Target: the bacterial tRNA threonylcarbamoyladenosine biosynthesis protein TsaE.

Target sequence: MKTETFYTNSPEETKELGRRVGSSLKRGDVVALLGNLGSGKTVFVQGIAEGLGIKGHVRSPSFTIVNEYHGNIPLYHIDLYRLGNPDELTAIGIEDYFYTDGVTVIEWAETALDLLPPKYILIKFSCTDENIRRIEILSDG

Starting minibinder sequence: SEAERERREFERALAAARRLLRRVKREGSAEEFRDQAEFTAAVIRFLYGENPELMRELAAMLEEEAR

All structures and binding changes here were predicted by a computational model, not measured.

## Candidate 1

V43->K, in the binder's second helix, was predicted to destabilize the complex. Valine had rested against target Y120 and L122, whereas the lysine variant could not be placed reliably. A charge probably suited this hydrophobic patch poorly.

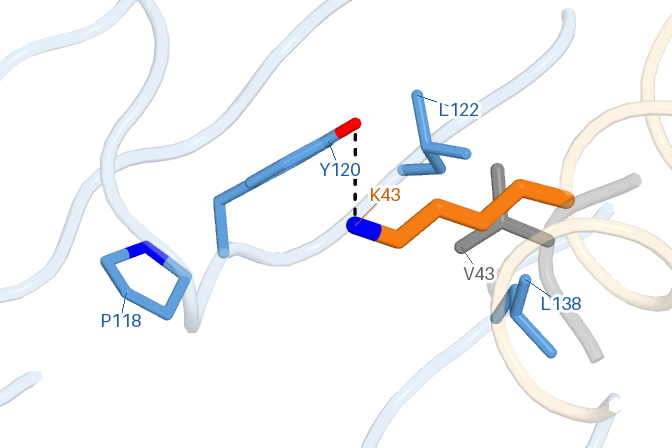
V43->K beside target P118, Y120, L122 and L138, with the old side chain gray, the new one orange and target residues blue. Each close-up shows one of several predicted models, with close polar atoms joined by dashes; the text counts only contacts that most of the models share.

## Candidate 2

R23->I + D35->Q, one substitution in each helix, was expected to hurt relative to the starting design. Binder R23 had no steady partner, and D35 only grazed target K119. The variant's placement was uncertain, and neither substitution could be blamed individually.

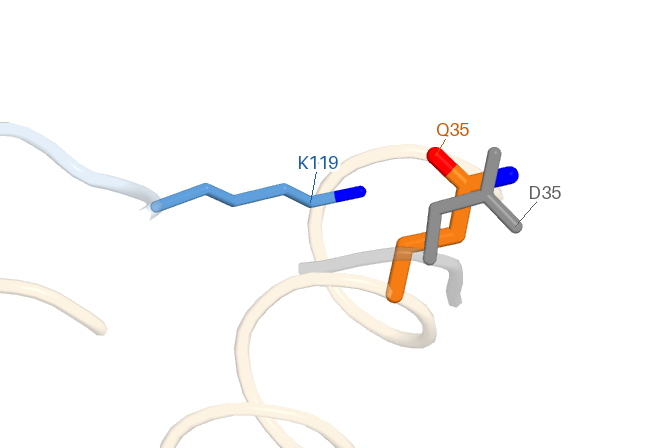
D35->Q beside target K119.

## Candidate 3

A42->Y, in helix 2, was predicted to be harmful. The small alanine had fitted against target M1; with tyrosine, no dependable binding arrangement emerged. The ring may have needed more room than was available.

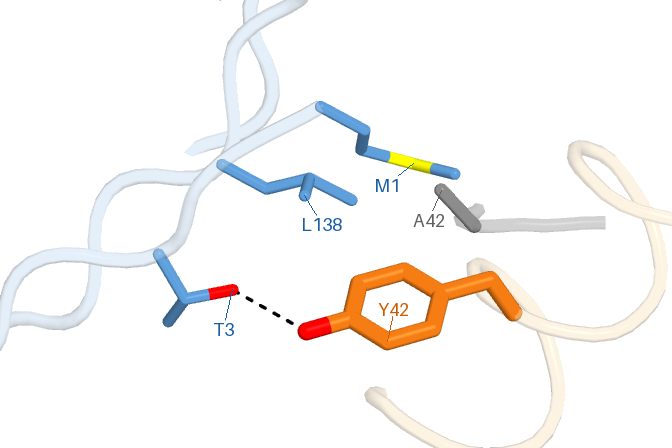
A42->Y with target M1, T3 and L138.

## Candidate 4

Q36->W, also in helix 2, was predicted to destabilize the complex severely. Glutamine had touched target P118 and hydrogen-bonded to its backbone. The variant could not be positioned confidently, perhaps because a bulky indole could not reproduce the flexible amide's bonding geometry.

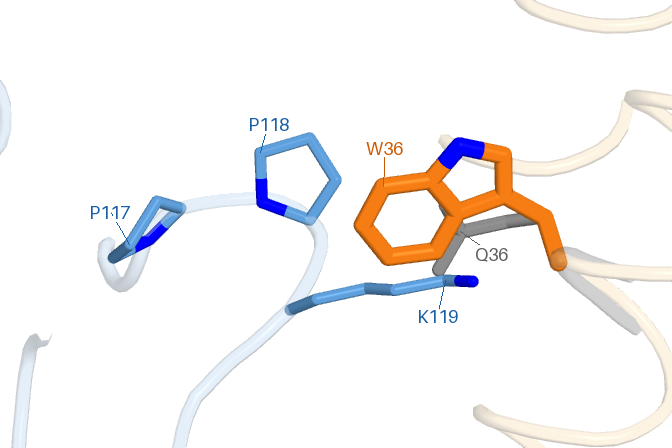
Q36->W laid onto the earlier design's pose, with target P117, P118 and K119.

## Candidate 5

The pair R12->K + A42->F was expected to hurt. Binder R12, in helix 1, had no lasting contact, while A42 touched target M1. The new interface was unresolved. A second setback with a ring at position 42 suggested crowding, although K12 could have contributed.

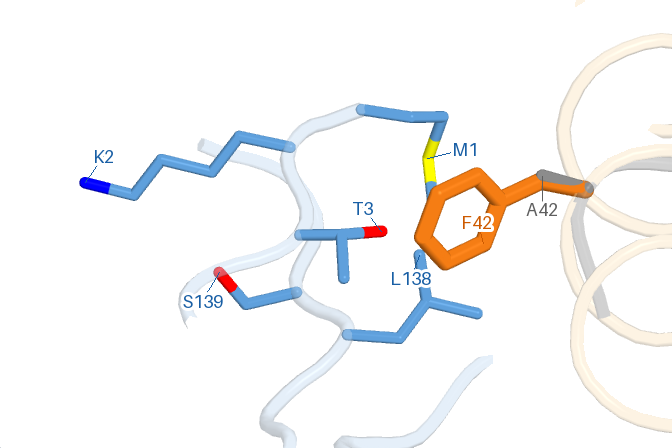
A42->F overlaid on the earlier design's pose, with target M1, K2, T3, L138 and S139.

## Candidate 6

F46->E, in helix 2, was predicted to be very harmful. Phenylalanine had lain across the target's strands at T3, L122, K124, E136 and L138. Glutamate gave no reliable placement, plausibly because it removed a broad nonpolar surface and brought negative charge near target E136.

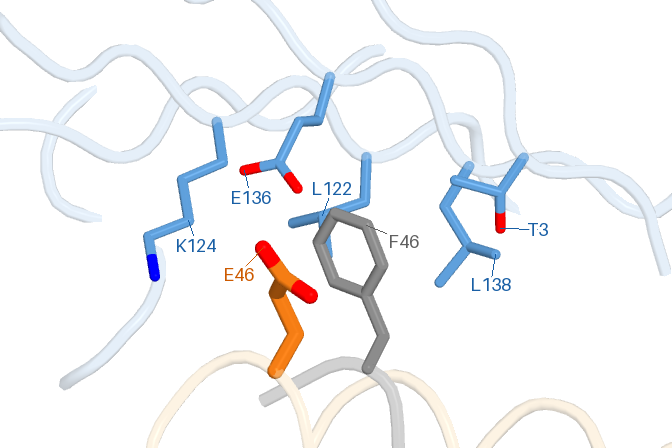
F46->E among target T3, L122, K124, E136 and L138.

## Candidate 7

Strong destabilization was predicted for F39->L in helix 2. The ring had nestled among target loop residues M1, P118, K119 and Y120. Leucine left the binding arrangement uncertain, suggesting that hydrophobicity was insufficient without phenylalanine's size and flat shape.

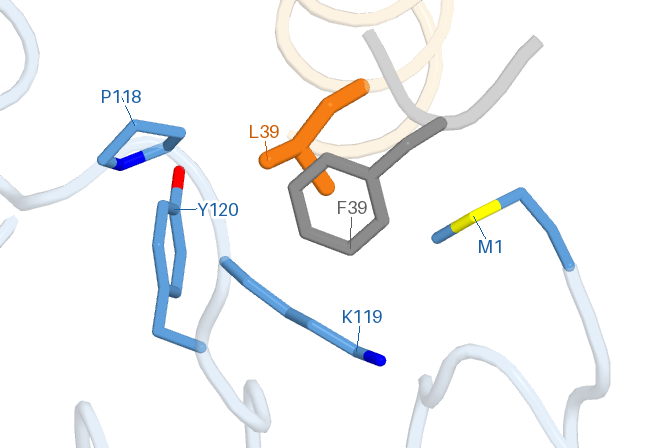
F39->L with target M1, P118, K119 and Y120.

## Candidate 8

R12->M + L47->E was predicted to be harmful. Binder R12 had lacked a steady partner, and L47, in helix 2, had brushed target L34 and L122. No trustworthy pose emerged. A carboxylate beside two leucines may have been costly, but the substitutions were not separated.

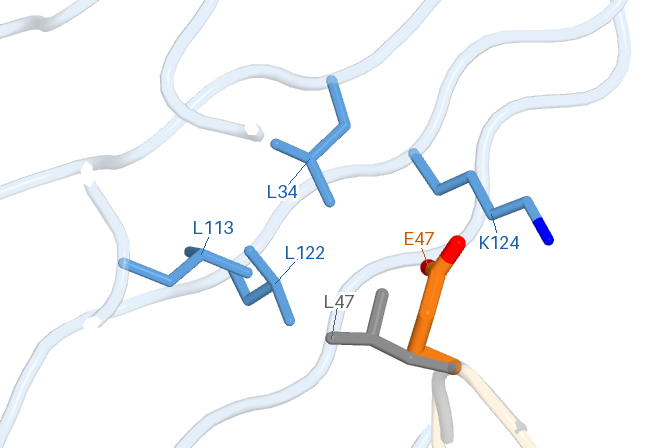
L47->E superimposed on the earlier design's pose, with target L34, L113, L122 and K124.

## Candidate 9

R19->Q + F39->Y was expected to hurt badly. Binder R19, in helix 1, had only skimmed target D114, whereas F39 sat against target M1 and P118 through Y120. The variant's contacts were uncertain. A poorly accommodated tyrosine hydroxyl seemed the likelier cause, though the pair could not establish that.

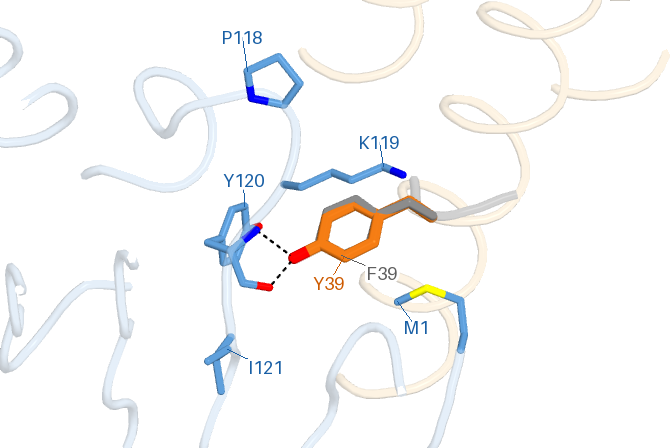
F39->Y with target M1, P118, K119, Y120 and I121.

## Candidate 10

F46->Y was predicted to destabilize the complex greatly. It added just a hydroxyl to the ring covering the target's strands, yet the binder could no longer be placed reliably. Burying that polar group may have been unfavorable. The starting design remained the running best.

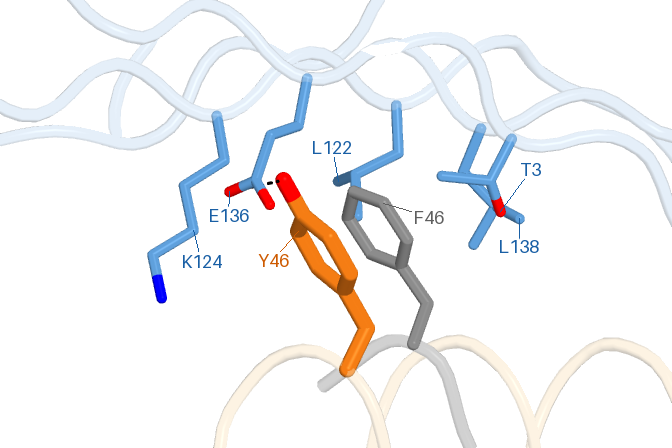
F46->Y among target T3, L122, K124, E136 and L138.

## Candidate 11

L20->R, in helix 1, was predicted to stabilize the complex and became the running best. Leucine had made no steady target contact, but arginine hydrogen-bonded to the backbone of target L116. Its length and donor groups apparently let it reach a backbone carbonyl, a partner leucine's side chain could not use.

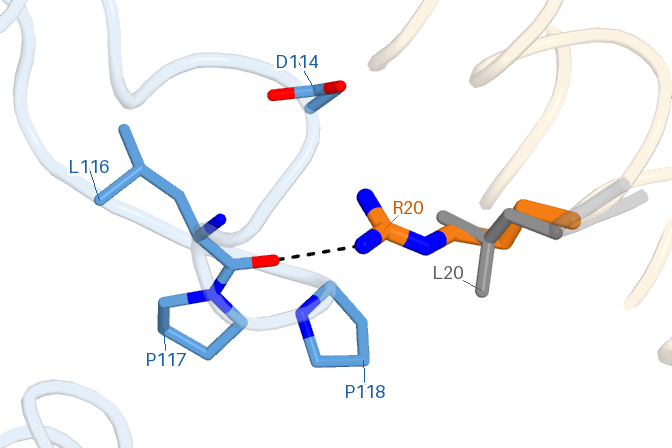
L20->R with target D114, L116, P117 and P118.

## Candidate 12

Added to the R20 design, F46->V + L47->K was predicted to be very harmful. In that design, F46 covered the target's strands and L47 leaned on target L34 and L122. The variant had no dependable pose. Shrinking one hydrophobic residue and charging its neighbor could each have contributed.

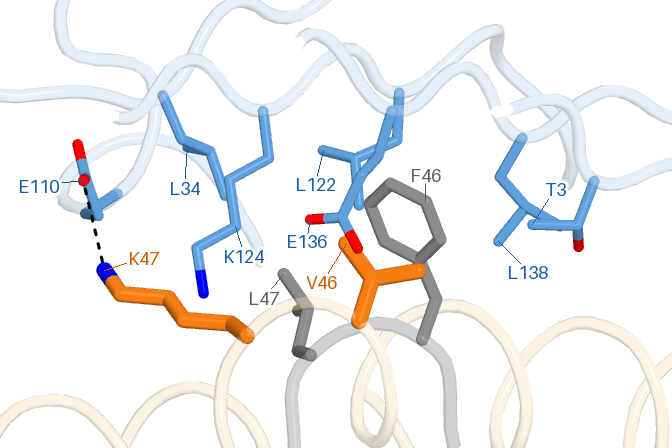
F46->V + L47->K with target T3, L34, E110, L122, K124, E136 and L138.

## Candidate 13

A16->F + D35->L was expected to hurt. In helix 1, F16 touched target D114 as alanine had, while L35 lost aspartate's marginal contact with target K119. Elsewhere, binder V43 gained contact with target L122, but binder L47 lost it, and Q36 lost its hydrogen bond to target P118. The losses may have outweighed the gain, with neither substitution clearly responsible.

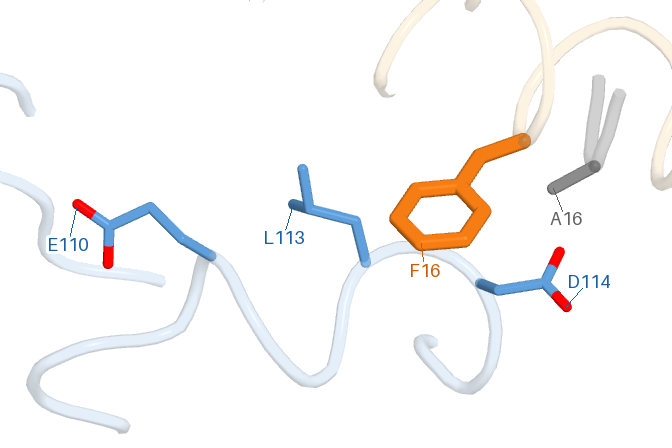
A16->F with target E110, L113 and D114.

## Candidate 14

A16->R + D35->Y was predicted to be harmless but no help, and was not kept. R16 added a salt bridge and a backbone hydrogen bond with target D114, while position 35 traded its brush with target K119 for contact with target M1. These extra contacts did not explain the unchanged result; opposing effects may have cancelled.

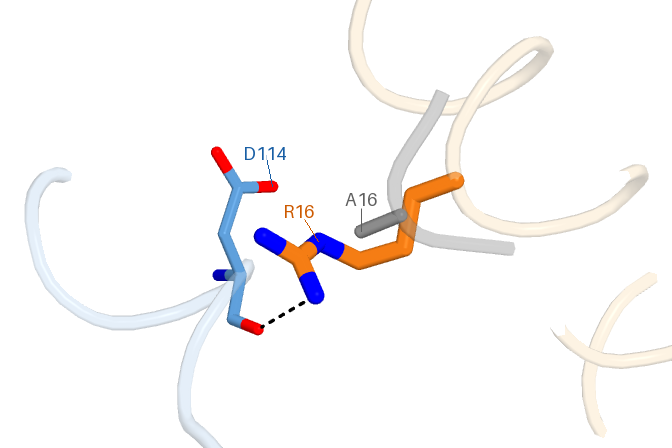
A16->R beside target D114.

## Candidate 15

V43->A was predicted to destabilize the complex. In the running best, valine rested on target L138; alanine only grazed target L122 and L138. Binder L47 gained a backbone hydrogen bond to target K124 but lost contact with L122. Reduced hydrophobic packing was a plausible cause.

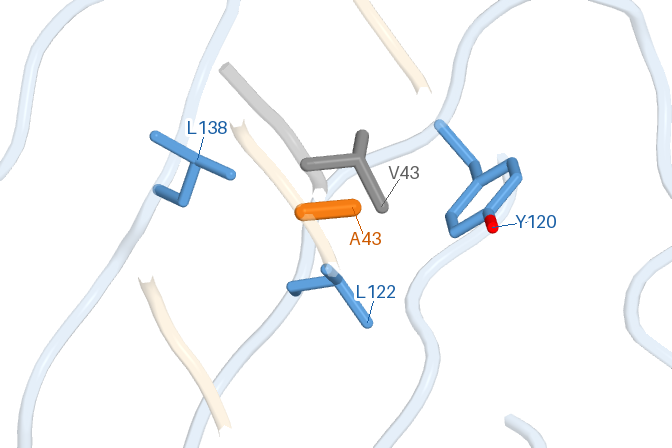
V43->A with target Y120, L122 and L138.

## Candidate 16

A13->V + V43->A was predicted to be helpful, and both substitutions joined R20 in the running best. In helix 1, V13 reached target L113 and D114, where alanine had made no steady contact. A43 only skimmed target Y120, L122 and L138. Binder R12 gained a salt bridge with target D114, and F46 a backbone hydrogen bond to target K124. Since V43->A alone had been unfavorable, the benefit probably came from V13 seating helix 1 against the target, although V13 was never tried without A43.

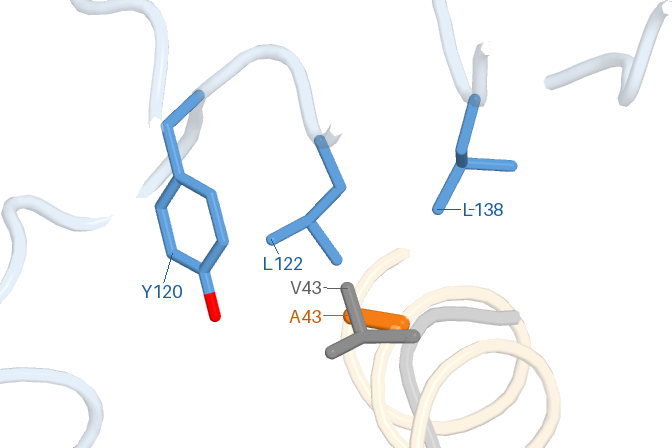
V43->A beside target Y120, L122 and L138.

## Candidate 17

On its own, R19->Q was expected to help, and it was carried forward. Neither residue made steady target contact, so contacts did not explain the gain. The result pointed further toward F39->Y as the problem in candidate 9, although the backgrounds differed.

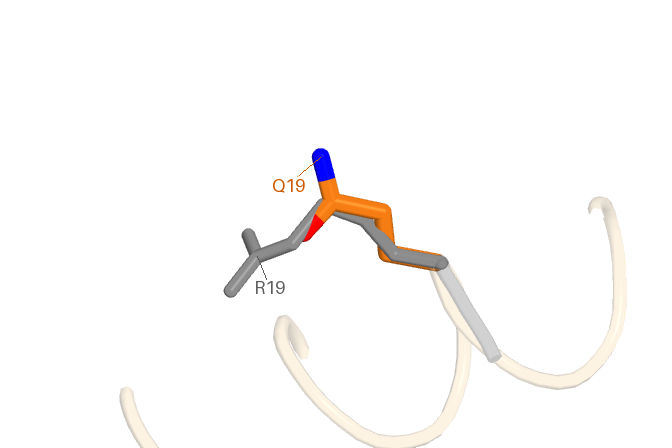
R19->Q, with no target residue close enough to draw.

## Candidate 18

E9->K, in helix 1, was predicted to be harmful and was dropped. Glutamate had lain against target L113, whereas lysine only brushed target E110. Binder V13 gained contact with target D114, apparently too little to offset the lost packing or the charge reversal.

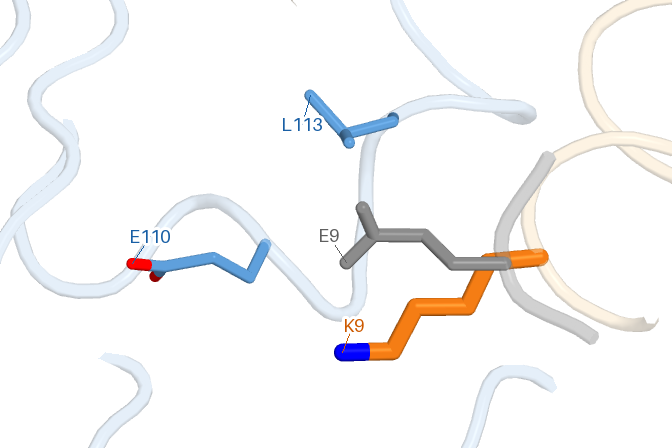
E9->K with target E110 and L113.

## Candidate 19

D35->L alone was expected to hurt, leaving the running best unchanged. Aspartate had lightly touched target K119, and leucine found no steady partner. Loss of a weak charge attraction would also fit candidates 2 and 13, and candidate 14 if its new contacts compensated.

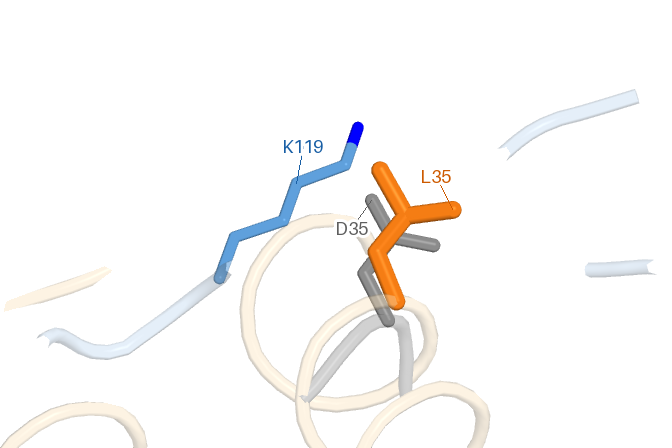
D35->L beside target K119.

## Final design

The overall best was candidate 17, carrying A13->V + R19->Q + L20->R + V43->A. Its complex was predicted to be far more stable than the starting one, and its interface was modelled with confidence.

Final sequence: SEAERERREFERVLAAARQRLRRVKREGSAEEFRDQAEFTAAAIRFLYGENPELMRELAAMLEEEAR

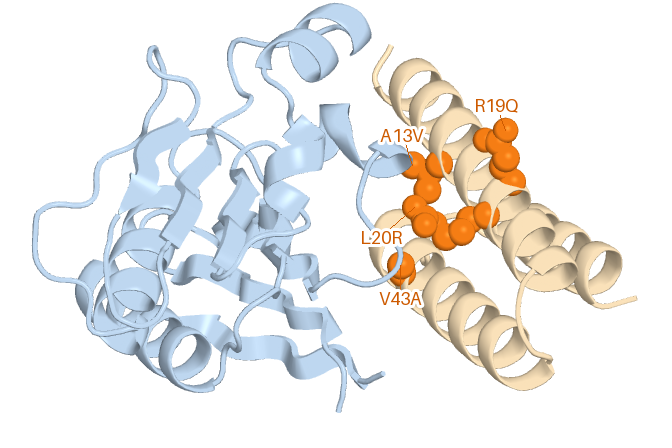
The whole final complex, with the target pale blue, the binder pale orange and side chains that differ from the start as orange spheres.

## What the predictions favored

On binder helix 2, the predictions favored phenylalanine at 39, against target M1 and the P118 to Y120 loop, and at 46, across the strands around target L122 and L138. Around those rings they favored glutamine at 36 for the target's P118 backbone, a small residue at 42, leucine at 47 and aspartate at 35. Position 43 suited a compact nonpolar residue, with alanine accepted only alongside V13.

On helix 1, they favored arginine at 20 for the target's L116 backbone, and glutamate at 9 and valine at 13 against target L113. Binder R12 and A16 met target D114, and glutamine was preferred at 19 for no evident contact reason.

The predictions argued against replacing either phenylalanine, even conservatively, putting rings at 36 or 42, reversing the charge at 9, or introducing charge at 43 and probably 47, which was only changed in pairs.